# Designing a minibinder for a DUF6950 protein

How do you grip a surface built largely of prolines and small side chains, with a few charges scattered among them? A partner must cover the nonpolar parts without stranding polar groups, on either side, away from water. That is the problem posed by our site on a DUF6950 domain-containing protein from Rhodobacterales. All the structures and outcomes here come from a computer model judging predicted interfaces, and none is measured.

The target sequence: MGGLTRLPDWQARLHAWLGQIDGRPVRPGRHDCCLFGASAVEAQTGVDLAAPWRGRYTTMAGGRRVLRKAGYADHIALMAAHLPEVHPAYACEGDLAVVPTPEGPAVGVFQGSAIYVLTETGKLGLAPAEAGMTFFKVG

The starting binder, 94 residues long: SRERRREIVREALMKLFKLRRLKSPEEKERVKEEVVSLMGQLLEPEEERKFRRALDRLVAQGGSFSTLEIYELIAYALSGRGLRSSGRRYRFAQ

Predicted complex (target, then binder):
Amino acid sequence: MGGLTRLPDWQARLHAWLGQIDGRPVRPGRHDCCLFGASAVEAQTGVDLAAPWRGRYTTMAGGRRVLRKAGYADHIALMAAHLPEVHPAYACEGDLAVVPTPEGPAVGVFQGSAIYVLTETGKLGLAPAEAGMTFFKVG
Amino acid sequence: SRERRREIVREALMKLFKLRRLKSPEEKERVKEEVVSLMGQLLEPEEERKFRRALDRLVAQGGSFSTLEIYELIAYALSGRGLRSSGRRYRFAQ
Repeated sequence: MGGLTRLPDWQARLHAWLGQIDGRPVRPGRHDCCLFGASAVEAQTGVDLAAPWRGRYTTMAGGRRVLRKAGYADHIALMAAHLPEVHPAYACEGDLAVVPTPEGPAVGVFQGSAIYVLTETGKLGLAPAEAGMTFFKVG
Repeated sequence: SRERRREIVREALMKLFKLRRLKSPEEKERVKEEVVSLMGQLLEPEEERKFRRALDRLVAQGGSFSTLEIYELIAYALSGRGLRSSGRRYRFAQ
């Protein structure tokens, strides 16, 4: 089975969510770079792939431990387990994209010309689309 | 090629993340030149000179520059039109 099914108003939901969270302080386990991809999927589909772990850790190291215990190497592996990979040439707005960060690869949201990334301050960054390593189809 | 372009951009980003951590002035200068050389493969000579000046200013501002500033530096160099004011752009880019 391919990815999930987007809601009829998924674009509006995604854009509203991005506007809502931009600048929100990072809080491990509630709003962090490892939950960002799952939250973007939830905005588009209504499905929270991170529901079992949301609120279950208070440090990023704790979050990694919780995921490893569940059989996932990291949050990227969690996305890969639930979403099909798509070639960069066929990725569209709302799909997920893995990008380099100083702390290692992180999941962002592809918007066509750039990739939204949650930074450590809570501000959204726009990574160049060329930085995308792996893309996951959401809908 | 598009794949070569992506490889160059990712390599430049990784070197910029490294540059932020370096202490030695000699190593900093070497890595700066490597970044400019990589980006120069994608940029016209005038664009490369502008990129070098922007990179020099970023490094000179006290050694602490953010991941957001690194992304903006690369994106601005590549787009020619995008991200000149990254804060406004990415909030409304759809």

The binder meets the target mainly through its first and fourth helices. A script picks the swaps, always in the binder, and each variant is compared with the parent sequence, the best design up to that point.

## R91Y

We begin with Arg91, a loop residue with no steady target contact. With tyrosine there, the score is about the same. The pose shifts, but the ring finds no lasting partner either.

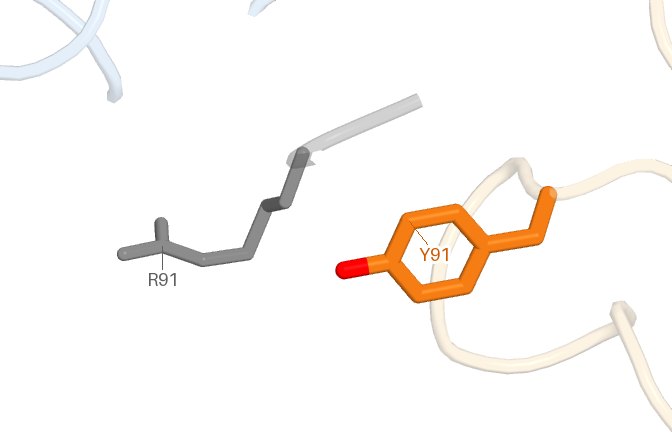
R91Y, with the old binder laid onto the new pose and no target residue near enough to draw; close-ups show old side chains gray, new ones orange and target residues blue. Dashes in these pictures mark polar contacts in a single prediction; some don't hold up in repeat predictions, and the text doesn't count them.

## Q94L

Gln94, the binder's last residue, grazes target His15. Leucine leaves the score essentially unchanged. Even that faint contact disappears, so it probably contributes little.

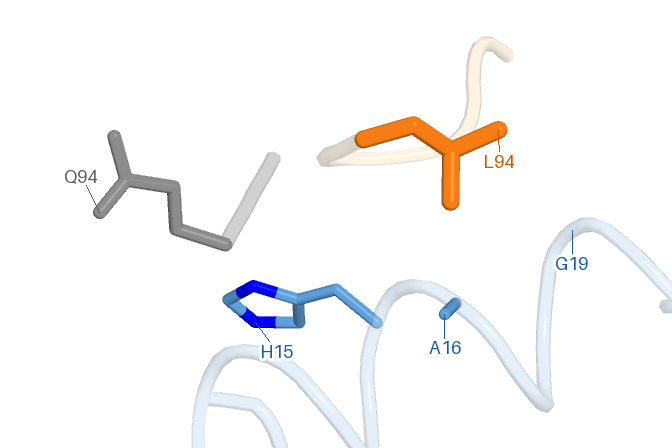
Q94L near target His15, Ala16 and Gly19, with the old binder laid onto the new pose.

## R91K

Now the unengaged Arg91 becomes lysine, keeping its charge. The result is a tie, and lysine likewise makes no steady contact.

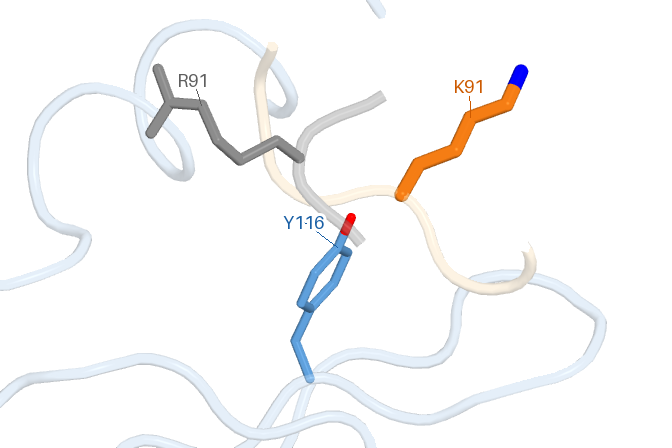
R91K near target Tyr116, with the old binder laid onto the new pose.

## L68Y/A75P/Q94K

In the fourth helix, Leu68 rests on target Gly125 and Ala75 brushes target Pro128, while terminal Gln94 grazes target His15. This variant is inferior by the score.

Tyr68 spreads across target Lys123, Leu124 and Gly125, Pro75 skims target Leu126 and Pro128, and Lys94 makes a backbone hydrogen bond to His15. Binder Arg20 and Thr67 also engage target Glu120, but binder Tyr71 comes off Pro128. Proline may strain the helix enough to outweigh the gains, though we cannot single it out.

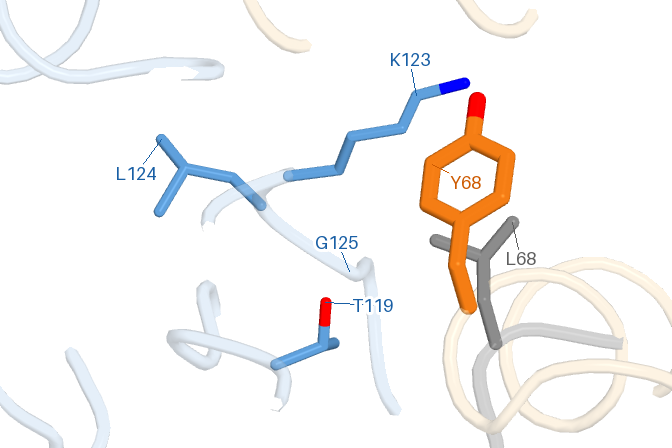
L68Y beside target Thr119, Lys123, Leu124 and Gly125.

## R10M/Y71D/Q94R

Arg10 lies against target Pro100, Ala131 and Met133 and hydrogen-bonds to the backbone of Gly132. Tyr71 covers target Leu126, Ala127 and Pro128 and bonds to the backbone of Pro100. Gln94 has only its faint contact.

By the score, the variant is far inferior, and the model cannot place it with confidence. Methionine lacks arginine's hydrogen-bond donors, and aspartate brings charge to a nonpolar patch; either could be responsible.

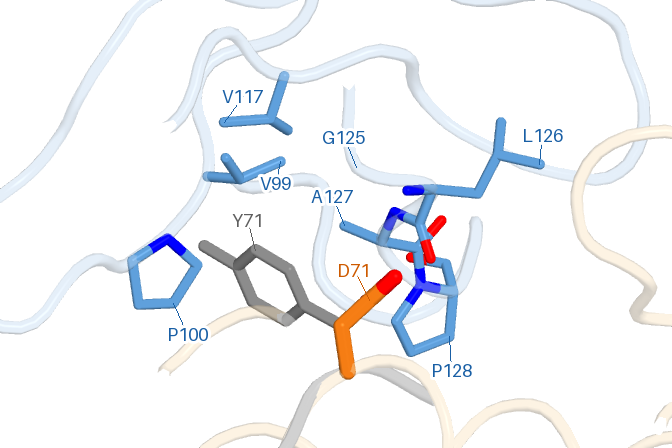
Y71D laid onto the earlier design's pose, among target Val99, Pro100, Val117 and Gly125 through Pro128.

## A75D/L83V

Ala75 just reaches target Pro128, and Leu83, in a loop, leans on target Leu126. Together these swaps make no real difference. In a shifted pose, Asp75 still only brushes Pro128 and Val83 loses hold, suggesting that the Leu83 contact is dispensable.

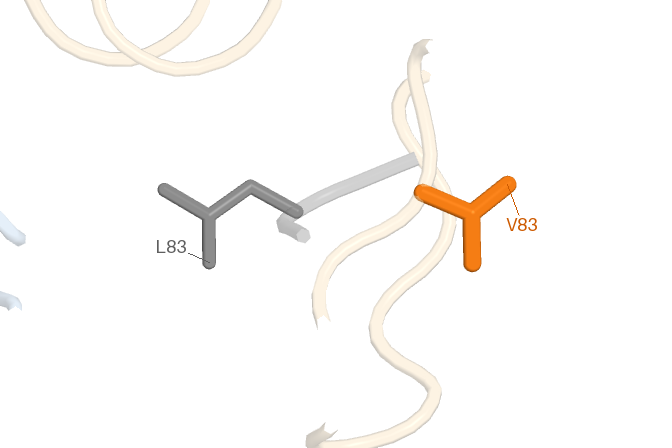
L83V, with the old binder laid onto the new pose and no target residue in drawing range.

## Q94N

Gln94, at the fringe of target His15, is shortened to asparagine. The variant comes out level with the parent sequence. Asn94 holds nothing steadily, and a new contact between binder Phe92 and target Tyr116 brings no evident benefit.

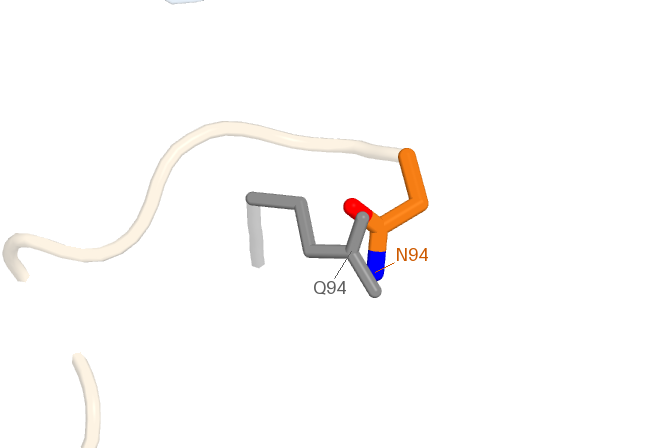
Q94N, with the old binder laid onto the new pose and no target residue close enough to show.

## Y90F

Tyr90 lightly touches target Tyr116 and Leu126, and this swap removes its hydroxyl. The score hardly moves. Phe90 settles on Leu126 and binder Phe92 on Tyr116, so extra packing along this loop seems to count for little.

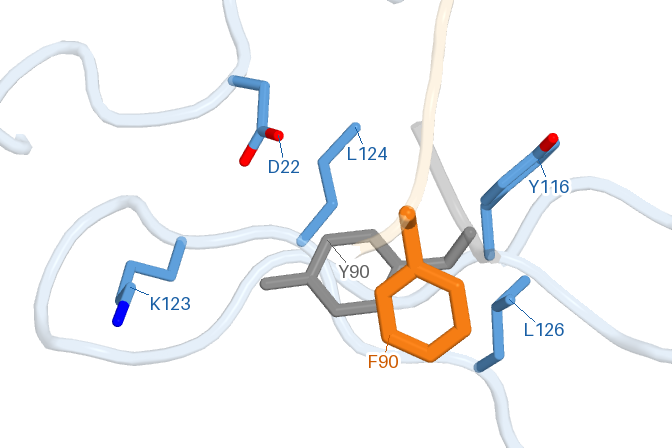
Y90F with target Asp22, Tyr116, Lys123, Leu124 and Leu126.

## F17M/E69S/L78F

Phe17 lies across target Pro100, Thr101 and Pro102, Glu69 has no steady partner, and Leu78 sits against target Glu130. The combination is far inferior by the score, with no reliable pose. Aromatic rings stack well on prolines, so losing Phe17 is a plausible cause, but so is crowding by Phe78.

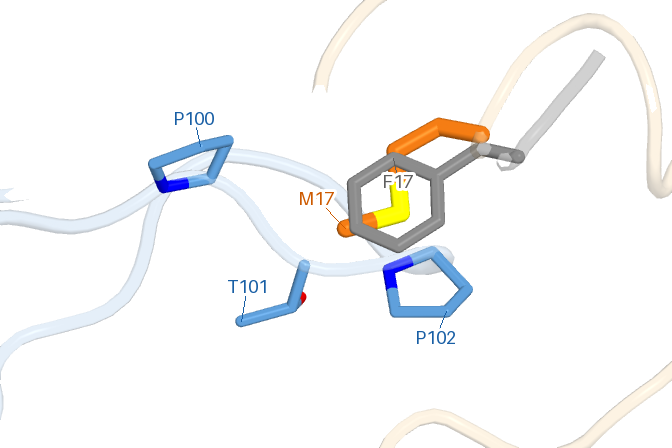
F17M beside target Pro100, Thr101 and Pro102.

## R10I/F17L/Y71A

Arg10, Phe17 and Tyr71 all contact target Pro100 and, between them, cover the surface from Pro102 to Met133. Their replacement gives a variant far inferior by the score. No convincing complex emerges. Smaller aliphatic side chains presumably leave gaps and cannot make the backbone hydrogen bonds, although their separate costs are unknown.

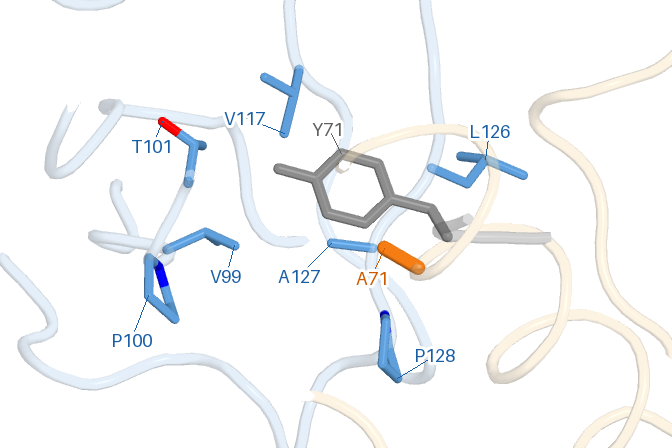
Y71A facing target Val99, Pro100, Thr101, Val117 and Leu126 through Pro128.

## Y71F

Here Tyr71 changes alone, giving up the hydroxyl of a residue that bonds to target Pro100 and covers Leu126 through Pro128. This variant is superior by the score and becomes the parent sequence.

The pose shifts, and Phe71 nestles against target Val99, Thr101, Ala127 and Pro128. Binder Glu72 reaches target Leu126 and Ala75 closes on Pro128, while binder Arg10 and Phe17 give up some packing. The patch seems to suit a plain ring, which need not satisfy a buried hydroxyl. That also fits the poor showing of the variants with aspartate or alanine here.

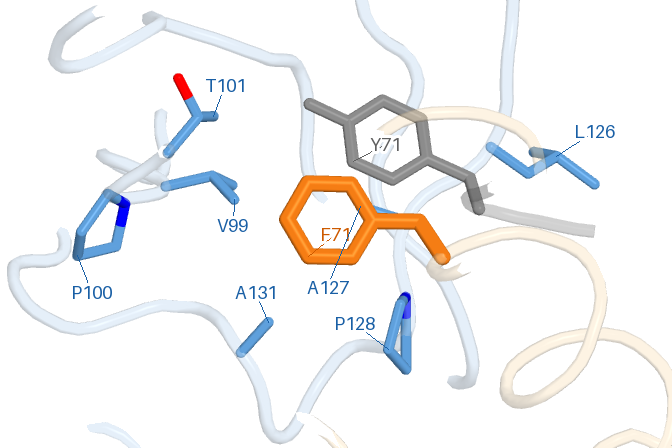
Y71F among target Val99 through Thr101, Leu126 through Pro128, and Ala131.

## R20K/F92M

Arg20 now skims target Pro102 and Glu103, and Phe92 has no steady contact. The variant scores about even with the parent sequence. Lys20 still skims Pro102, and Met92 stays free. As the pose moves, binder Phe17 and Thr67 gain packing while Phe71, Glu72 and Ile74 lose some, perhaps an even trade.

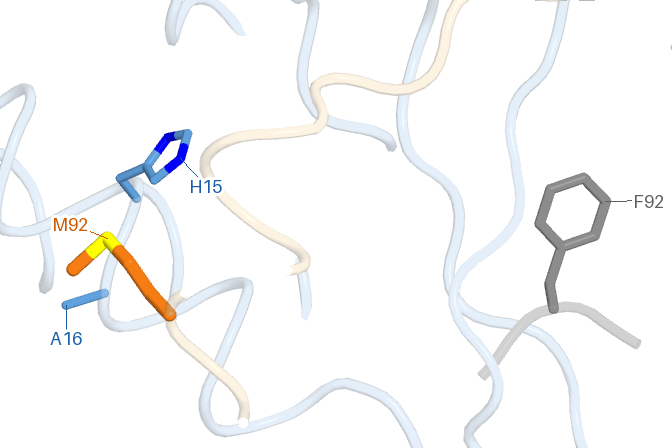
F92M near target His15 and Ala16, with the old binder laid onto the new pose.

## R5H/R6K

Both arginines press on target Glu130. Arg5 forms a salt bridge with it, while Arg6 also touches target Pro88 and bonds to the backbone of Gly132. The score finds this variant far inferior, and its pose is uncertain. Histidine is shorter and mostly neutral, so a lost salt bridge is a likely explanation, though Lys6 may contribute.

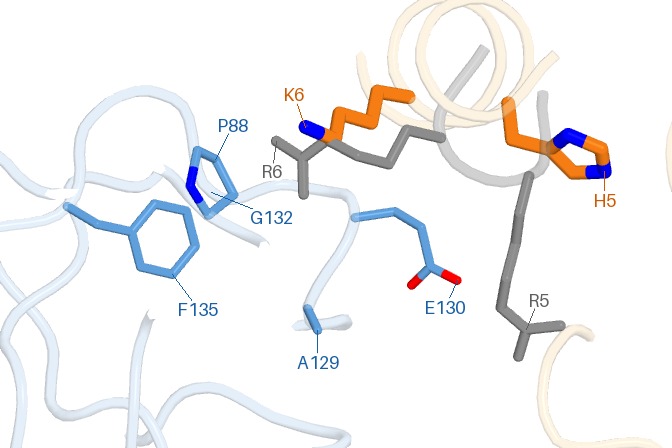
R5H/R6K near target Pro88, Ala129, Glu130, Gly132 and Phe135.

## A75L/S85P

Ala75 sits on target Pro128, and Ser85, in a loop, has no steady partner. The pair proves superior by the score, and both swaps enter the parent sequence.

Leu75 spans target Ala114 and Pro128, and Pro85 meets target Leu126. In the shifted pose, binder Phe17 and Arg20 gain packing along target Pro100 through Pro102, while Phe71 and Glu72 lose some. Leucine probably fills nonpolar space that alanine, aspartate and proline leave open, but Pro85 may share the credit.

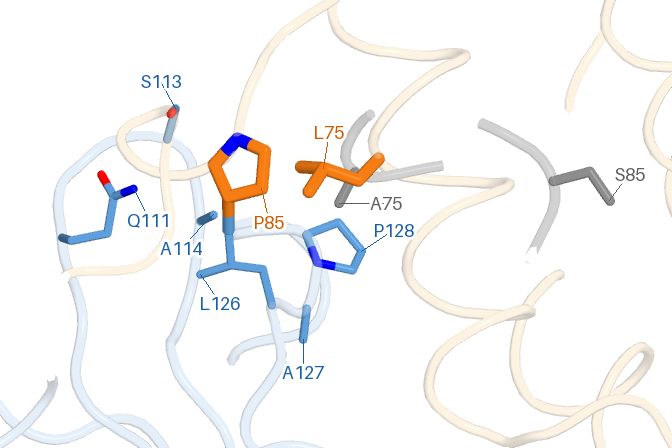
A75L/S85P with target Gln111, Ser113, Ala114 and Leu126 through Pro128.

## R91E

This swap reverses the charge of Arg91, which still has no steady contact. The score is practically unaffected. Glu91 finds no partner either, so this side chain probably faces solvent.

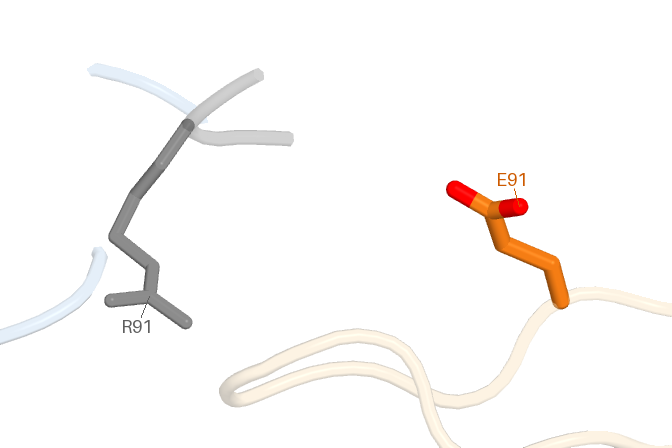
R91E, with the old binder laid onto the new pose and no target residue near enough to appear.

## R6S/F65I/L68E

Arg6 lies against target Pro88 and Glu130, Phe65 holds nothing steadily, and Leu68 covers target Thr119, Lys123 and Gly125. By the score this variant is superior, and it takes over as the parent sequence.

Ser6 hydrogen-bonds to the backbone of target Glu130, and Ile65 stays free. Glu68 bonds to target Thr119 and Thr121 while resting against Lys123. The pose shifts again: binder Arg10 regains packing, Thr67 moves from target Pro102 to Thr119, and Leu13 and Phe17 each lose a contact. A carboxylate plausibly suits this polar edge better than leucine or tyrosine, although no swap here is tested alone.

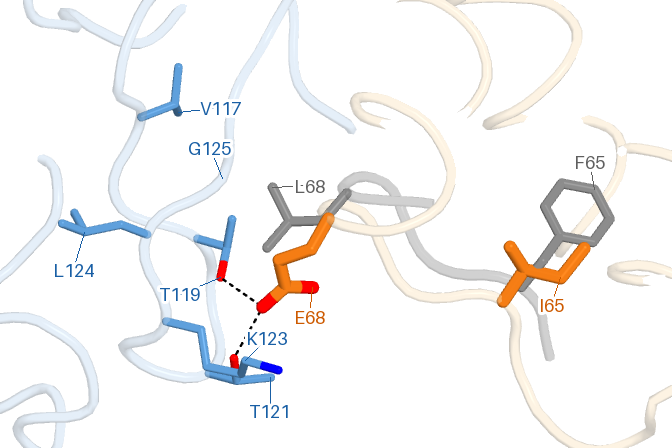
F65I/L68E with target Val117, Thr119, Thr121 and Lys123 through Gly125.

## What this target wants

That last variant is the best overall. It carries R6S/F65I/L68E/Y71F/A75L/S85P, has a confidently predicted interface, and is far superior to the start by the score.

The final sequence: SRERRSEIVREALMKLFKLRRLKSPEEKERVKEEVVSLMGQLLEPEEERKFRRALDRLVAQGGSISTEEIFELILYALSGRGLRPSGRRYRFAQ

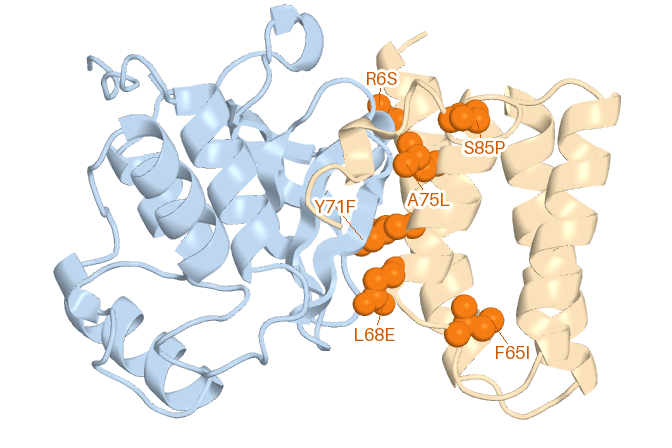
The whole final complex, with the target pale blue, the binder pale orange and side chains that differ from the start as orange spheres.

The predictions favor a nonpolar center on the fourth helix. The clearest evidence is for phenylalanine at binder position 71, which ends up against target Val99, Val117 and Gly125 through Ala127. Beside it, Ile74 and Leu75 cover target Pro128, with Leu75 also reaching Ala114 and Leu126.

Around that center, they favor matched polar partners. Binder Arg5 and Arg20 pair with target Glu130 and Glu120, Thr67 and Glu68 bond along target Thr119 through Thr121, and Ser6 and Arg10 bond to the target's backbone. Binder Phe17 supplies a ring for target Thr101 and Pro102. Positions 90 and 91 end up making backbone bonds to target Tyr116, yet side-chain swaps there, and at 94 alone, change little.

The predictions argue against replacing Arg5, Arg10 or Phe17, against a small or charged residue at 71, and against proline within the fourth helix. Each of those cautions rests on combined swaps, so it is an inference about the individual position.